Client: The target is a bacterial XRE family transcriptional regulator: MMDLIDIHLGRRLRRRRRILGLTQQQLAGACGVRFQQIQKYECAANRMSAARLWQLAEVLEVPVSYFYEGLGQDSNADKEPEPPEPYQGKETKDLIQAFYSLSERPRQRLLDLAKSLNETDSDVVGHAFP

The starting nanobody, numbered sequentially along its chain, is: EVQLVESGGGLVQAGGSLRLSCAASGFTFSKLVPYWYRQAPGKEREWVAAILPRGTAFYADSVKGRFTISRDNSKNTVYLQMNSLKPEDTAVYYCNVIEIRGGIITASYWGQGTQVTVSS

Here is the predicted structure of the unmutated complex.
């Protein structure tokens, strides 16, 4: 069972990074670590030590308390949708935004339509969205 | 009106240095996040560096250790100090500034660019 606190801290890290428009690799470079370590913190596969949290807070220009905001509130995860990953083109942004404005069933139907338009099945892996 | 003007480009020998400037007008600079991008002929525009409001800087791997981004909020200006220049650094360099409101990017502004040419 993953620690709910570690999950929360990872989500707060990812939120701040995305708001600033940083990739995991860019953040990792500022911290002197490989991007896989940032990735593992964000998905709670690795725990952040107190020293690491301090370093991340300094690098991202937030107080350490930022990472703990909303901890213990039932509606925290429901109230704040995650910012998208940094992104370069308008078409992709518009597509992602429109897709997630739909409820779950219409989203699945849109995925099914896209797959049916590709008769070679080359897009088999495209339904692994979070 | 929001305007960004880059300057400081030019021709320089490999191993040399240049300092680029991006002067901003028409907005409150101190809370904005400026970026440097570059575009070589025939290539896509690529990210180079960014600096946060309190001075924390981020760099692309290709320039780390050679380039330094800095900001002077009193002059609404961001700088890119480029040392140990290589011919592959030849590009048009663009200043980009983003606004973040309510946790989202609400605007992105670009300068006209300044040419940097590094001869071997």

Consultant: All structures and binding outcomes here come from prediction, and none is an experimental measurement.

Client: What happens when the nanobody's Ala57 goes to Thr and Ile98 to Arg?

Consultant: Ala57, in CDR2, grazes the target's Ala30, while Ile98, in CDR3, has no lasting contact. Computed binding goes up, making this the parent, the design that further mutations build on. Thr57 makes no steady contact, Arg98 brushes the target's Ile19, Leu20 and Gly21, and the nanobody shifts so its Tyr35 rests against Leu20. Arginine's reach may help, but neither mutation is isolated.

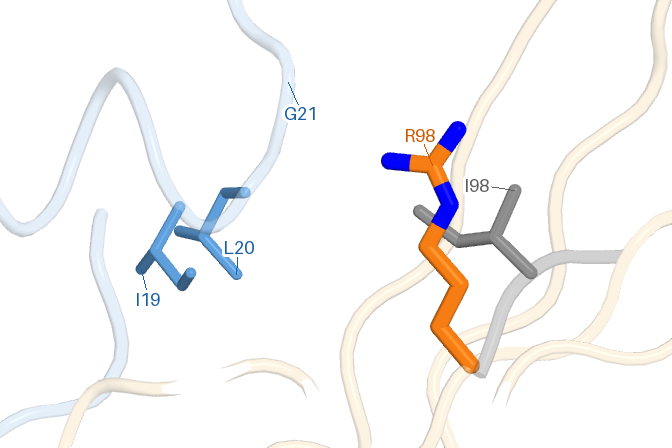
Ile98 to Arg beside the target's Ile19, Leu20 and Gly21, with the old side chain gray, the new one orange and target residues blue. Dashes in these pictures mark polar contacts in a single prediction; a bond that most other predictions lack is treated as absent in the text.

Client: What about Pro53 to Arg with Ile104 to Glu?

Consultant: Pro53 lightly touches the target's Glu61, and Ile104 its Ile19. The pair is expected to hurt, so the parent stays. Arg53's backbone hydrogen-bonds to Glu61 and Glu104 skims the target's Arg15 and Ile19, but the nanobody moves and its Asp61 loses a hydrogen bond to the target's Gln25. Neither new charge finds a salt bridge, which may leave that loss uncompensated.

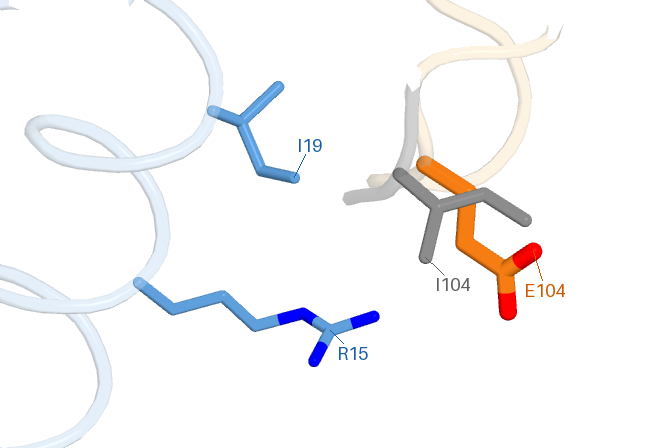
Ile104 to Glu near the target's Arg15 and Ile19.

Client: And Gly55 to Ala with Arg98 to Tyr?

Consultant: Gly55's backbone hydrogen-bonds to the target's Glu61, and Arg98 brushes its Ile19 to Gly21. Computed binding falls sharply, and both mutations are dropped. The variant has no reliably predicted placement, so contacts cannot explain the fall.

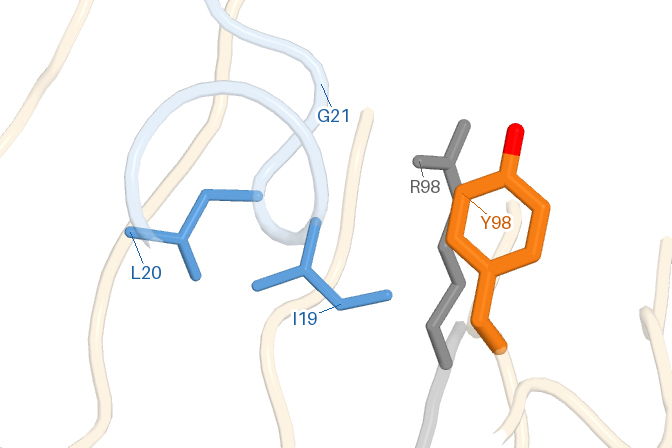
Arg98 to Tyr beside the target's Ile19, Leu20 and Gly21.

Client: What does Gly103 to Glu do alone?

Consultant: This CDR3 glycine only grazes the target's Ile19. The mutation is expected to help and joins the parent. Glu103 forms salt bridges with the target's Arg12 and Arg15, lies against Arg15 and hydrogen-bonds to its Tyr66. The nanobody's Ile100 also settles against the target's Leu20. The likely reason is a negative charge meeting an arginine-rich helix that glycine has no side chain to reach.

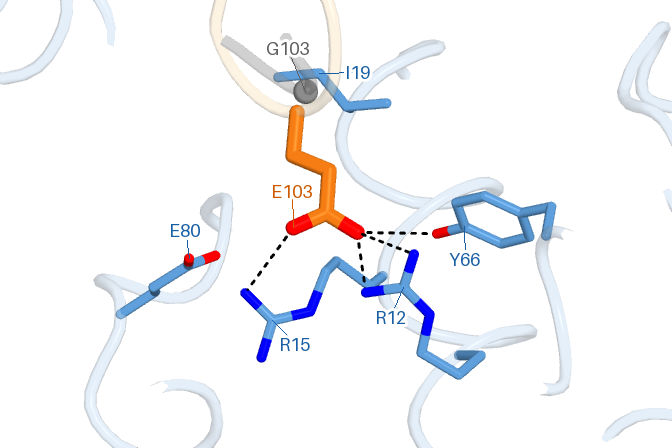
Gly103 to Glu with the target's Arg12, Arg15, Ile19 and Tyr66.

Client: How about Lys31 to Arg and Tyr35 to Gln, in CDR1?

Consultant: Lys31 has no steady partner, whereas Tyr35 leans on the target's Leu20 and hydrogen-bonds to its backbone. Computed binding goes down, and the parent stands. Neither new residue holds a contact. As the nanobody shifts, its Phe58 leaves the target's Leu27 and its Glu103 loses the bond to Tyr66, so the cost may lie partly away from the mutations.

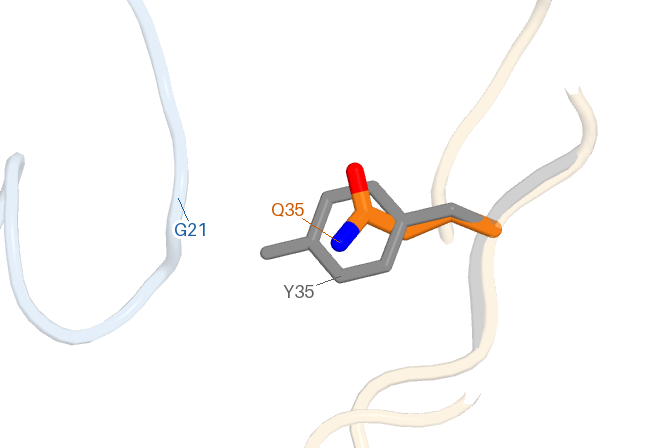
Tyr35 to Gln near the target's Gly21.

Client: Suppose Asn96 becomes Tyr and Arg101 becomes Ser?

Consultant: Neither CDR3 residue steadily touches the target in this parent. Computed binding hardly moves, so neither mutation is kept. Ser101 stays free, while Tyr96 meets the target's Phe129. The nanobody's Tyr35 also gains contact with the target's Gly21, and Arg98 bonds to the backbone of its Arg18. These extra contacts bring no net predicted benefit.

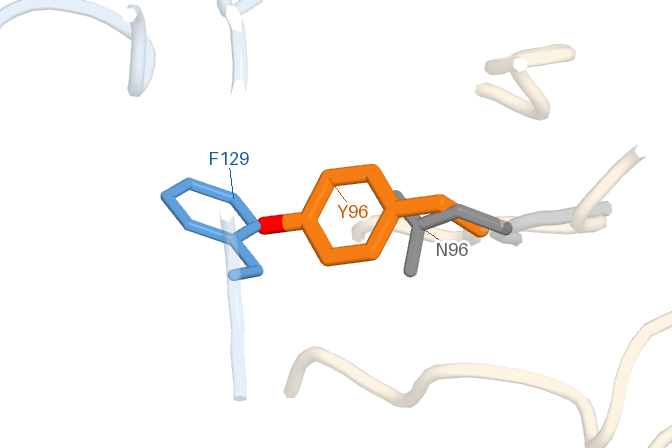
Asn96 to Tyr beside the target's Phe129.

Client: What follows from Pro53 to Glu with Glu103 to Gly?

Consultant: Pro53 skims the target's Glu61, and Glu103 holds its Arg12, Arg15 and Tyr66. This is expected to hurt badly and is set aside. In a shifted arrangement, Glu53 and Gly103 offer only backbone hydrogen bonds, to Glu61 and Arg15 respectively. The lost salt bridges are the likely cause, though an acid near Glu61 may add repulsion.

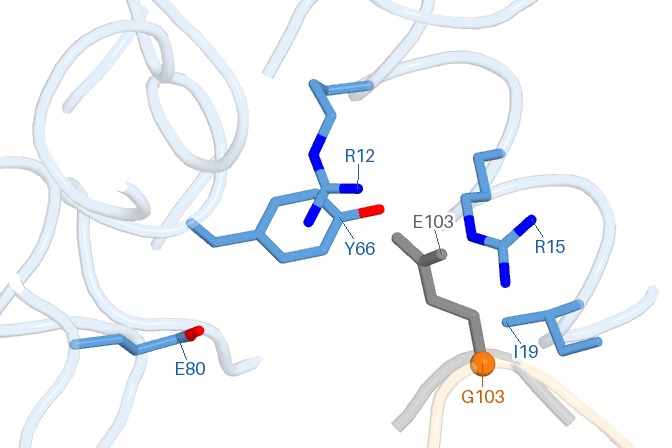
Glu103 to Gly with the target's Arg12, Arg15 and Tyr66.

Client: And Leu52 to Thr with Thr106 to Arg?

Consultant: Leu52, in CDR2, nestles against the target's Leu20, Leu60 and Glu61, while Thr106 has no regular contact. Computed binding drops steeply, leaving the parent in place. No dependable arrangement emerges. Shorter, polar threonine may cover those leucines poorly, but Arg106 could also contribute.

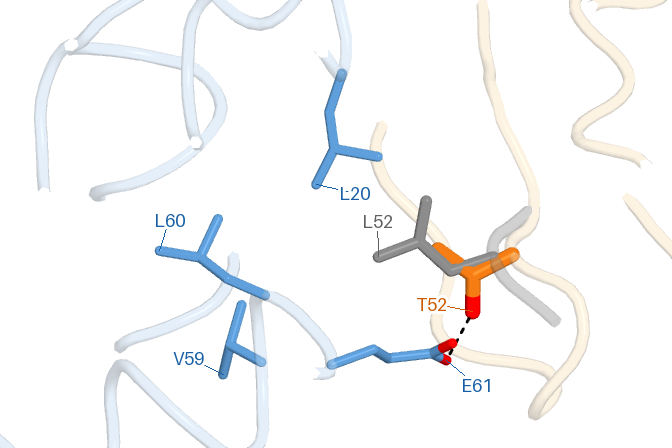
Leu52 to Thr among the target's Leu20, Val59, Leu60 and Glu61.

Client: How do Tyr35 to Phe and Glu103 to Asn fare?

Consultant: Tyr35 touches and hydrogen-bonds to the target's Leu20, and Glu103 pairs with its arginines and Tyr66. Computed binding goes far down, so both are discarded. Phe35 keeps the contact without the bond, and Asn103 touches and bonds to Tyr66 but forms no salt bridges. The nanobody shifts, its Phe58 and Ile100 leaving the target's Leu27 and Leu20. A neutral amide probably cannot replace the charge, though Phe35 may share the cost.

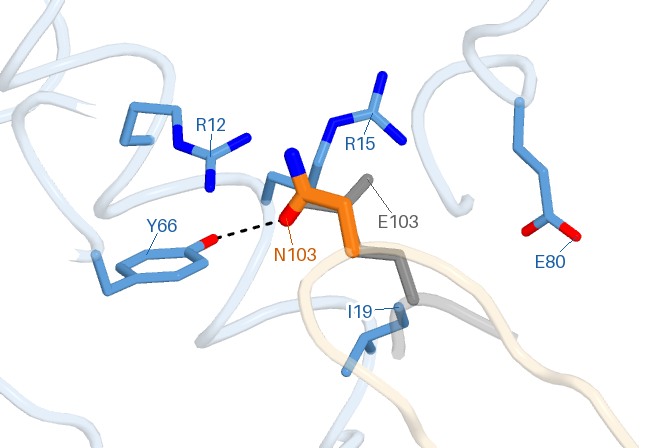
Glu103 to Asn with the target's Arg12, Arg15 and Tyr66.

Client: What about Arg54 to Gln with Gly55 to Arg?

Consultant: Both CDR2 residues hydrogen-bond through their backbones to the target's Glu61, and Arg54 also lies against it in a salt bridge. Computed binding is about level, and the parent is unchanged. Despite a shift, both backbone bonds survive and Gln54 still touches Glu61, without the salt bridge. The backbone grip seems to matter more than that ion pair.

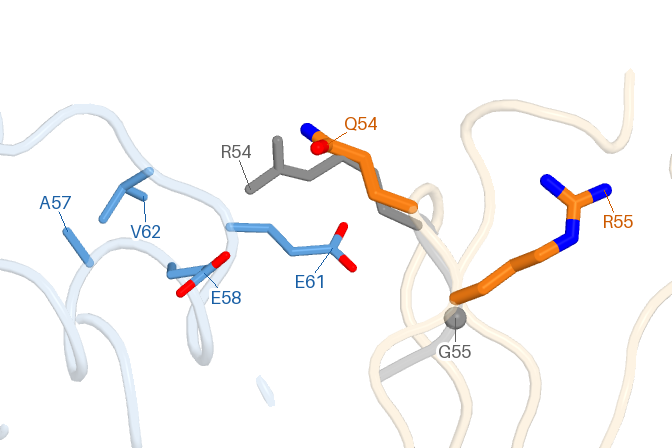
Arg54 to Gln and Gly55 to Arg near the target's Glu58, Glu61 and Val62.

Client: And Phe58 to Leu with Tyr109 to Trp?

Consultant: Phe58, in CDR2, covers the target's Leu22, Leu27, Ala30 and Val59, whereas Tyr109 has no stable contact. The pair is expected to hurt greatly and is not kept. Leu58 reaches only Leu22, and Trp109 finds no partner. The nanobody moves, losing contacts with the target's Leu60, Glu61 and Tyr66. Leucine is probably too small for this broad hydrophobic patch.

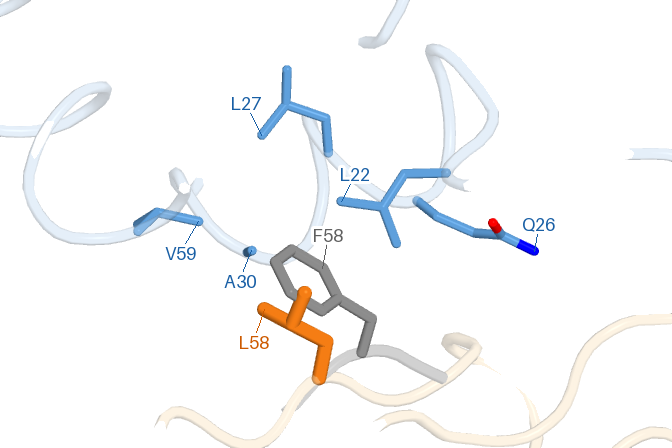
Phe58 to Leu with the target's Leu22, Leu27, Ala30 and Val59.

Client: What if Arg54 and Glu103 both go to Gly?

Consultant: Arg54 grips the target's Glu61, and Glu103 its Arg12, Arg15 and Tyr66. Computed binding plunges, and the parent stays. The placement is too uncertain for contacts to be read, but stripping charged side chains from both loops plausibly leaves too little anchoring.

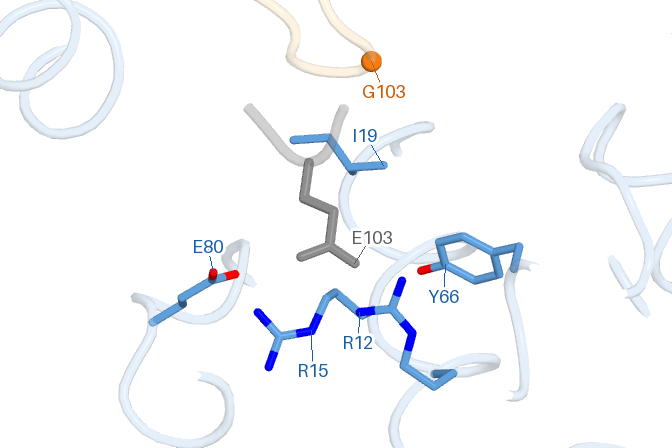
Glu103 to Gly with the target's Arg12, Arg15, Ile19 and Tyr66.

Client: How does Tyr35 to Gln combine with Asn96 to Tyr?

Consultant: Tyr35 rests on the target's Leu20 and bonds to its backbone, while Asn96 has no steady partner. Up goes computed binding, and this becomes the parent. Gln35 only brushes the target's Leu20 and Gly21, and Tyr96 holds no contact. The nanobody shifts, however, and its Arg98 hydrogen-bonds to the backbones of the target's Arg18 and Ile19. Neither mutation improves the prediction in its earlier pairing, so together they may seat Arg98 better.

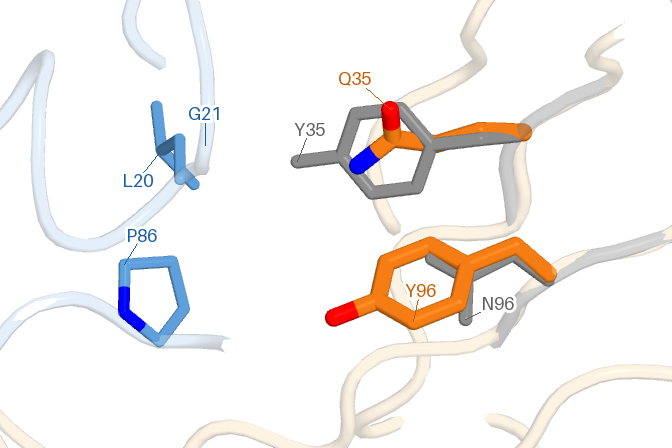
Tyr35 to Gln and Asn96 to Tyr near the target's Leu20, Gly21 and Pro86.

Client: What comes of Arg101 to Ser with Ser108 to Asp?

Consultant: In this parent, Arg101 lies against the target's Tyr100, and Ser108 has no lasting contact. The mutations are expected to hurt and are left out. Neither new residue engages the target. Contacts appear with its Leu20, Gly21 and Pro84, but the nanobody's Arg98 loses the bond to Ile19, Ile100 leaves Leu20, and Glu103 releases Tyr66. CDR3 seems less well seated, through either mutation or both.

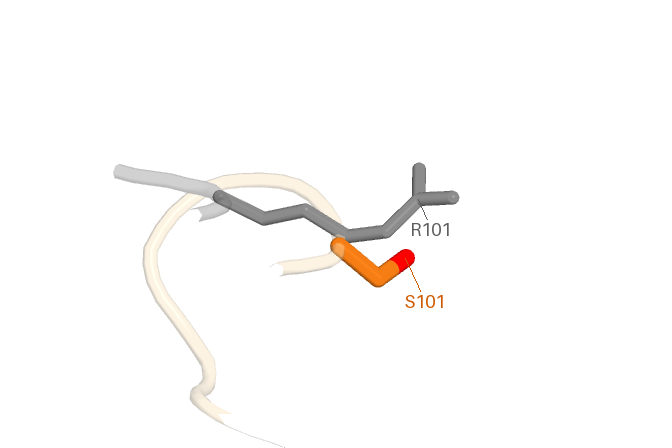
Arg101 to Ser, with no target residue near enough to draw.

Client: And Gly55 to Arg by itself?

Consultant: Gly55 bonds through its backbone to the target's Glu61. Computed binding holds steady, so the parent keeps glycine. Arg55 makes the same bond and adds no salt bridge. Since a large side chain is tolerated here, the earlier fall with Ala55 and Tyr98 more likely stems from position 98.

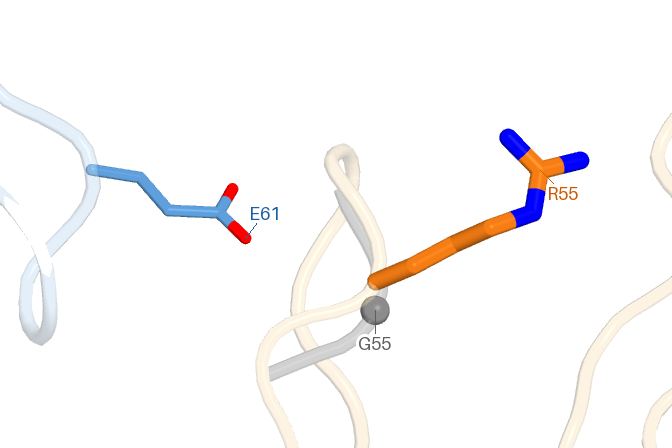
Gly55 to Arg beside the target's Glu61.

Client: What about Thr57 to Ala with Glu103 to Gly?

Consultant: Thr57 now grazes the target's Ala30, and Glu103 engages its Arg12, Arg15 and Tyr66. Computed binding goes down heavily, and the parent is retained. The nanobody shifts, Ala57 has no steady contact and Gly103 merely skims the target's Ile19. Every round that removes Glu103 fares much worse, which points again to its salt bridges.

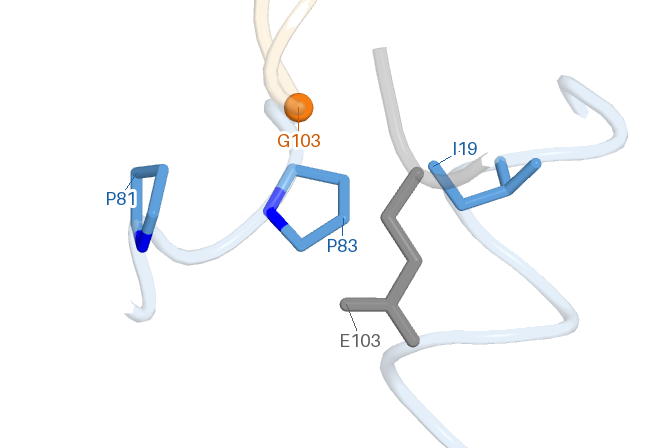
Glu103 to Gly near the target's Ile19, Pro81 and Pro83.

Client: Which design comes out best?

Consultant: The one combining Tyr35 to Gln, Ala57 to Thr, Asn96 to Tyr, Ile98 to Arg and Gly103 to Glu. Its predicted binding is far above the start's, with a confidently modelled interface. Its sequence is: EVQLVESGGGLVQAGGSLRLSCAASGFTFSKLVPQWYRQAPGKEREWVAAILPRGTTFYADSVKGRFTISRDNSKNTVYLQMNSLKPEDTAVYYCYVREIRGEIITASYWGQGTQVTVSS

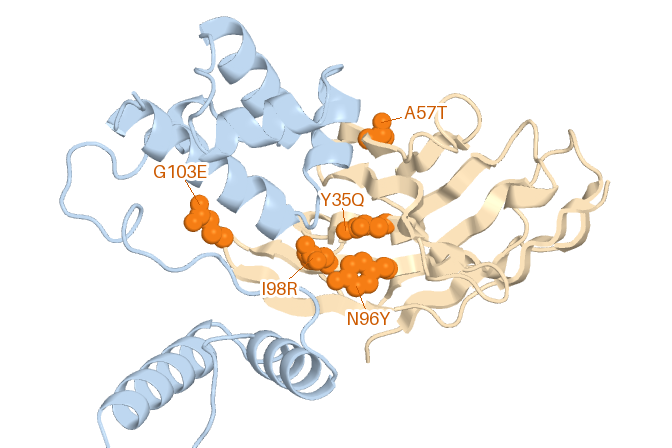
The whole final complex, target pale blue and nanobody pale orange, with side chains that differ from the start as orange spheres.

Client: So what does this target want from a binder?

Consultant: The predictions favor an acid at nanobody position 103, facing the target's Arg12, Arg15 and Tyr66. That is the only gain traced to a single mutation.

They also favor hydrophobic cover: a large aromatic at nanobody position 58 over the target's Leu22, Leu27, Ala30 and Val59, leucine at 52 against its Leu20 and Leu60, and isoleucines at 100 and 105 on its Ile19. The framework's Trp47 rests on the target's Gln26, though it is never varied.

For polar contacts, nanobody residues 54 to 56 hold the target's Glu61 largely through their backbones, with some side-chain freedom at 54 and 55. The nanobody's Arg98 supplies hydrogen bonds to the backbone of the target's Arg18 and Ile19, and its Arg101 meets the target's Tyr100. Gln35 and Tyr96 are favored as a pair.

The predictions argue against removing the charge at 103 and, less certainly because those mutations come paired, against shrinking 52 or 58, putting tyrosine at 98 or replacing Pro53 with a charged residue.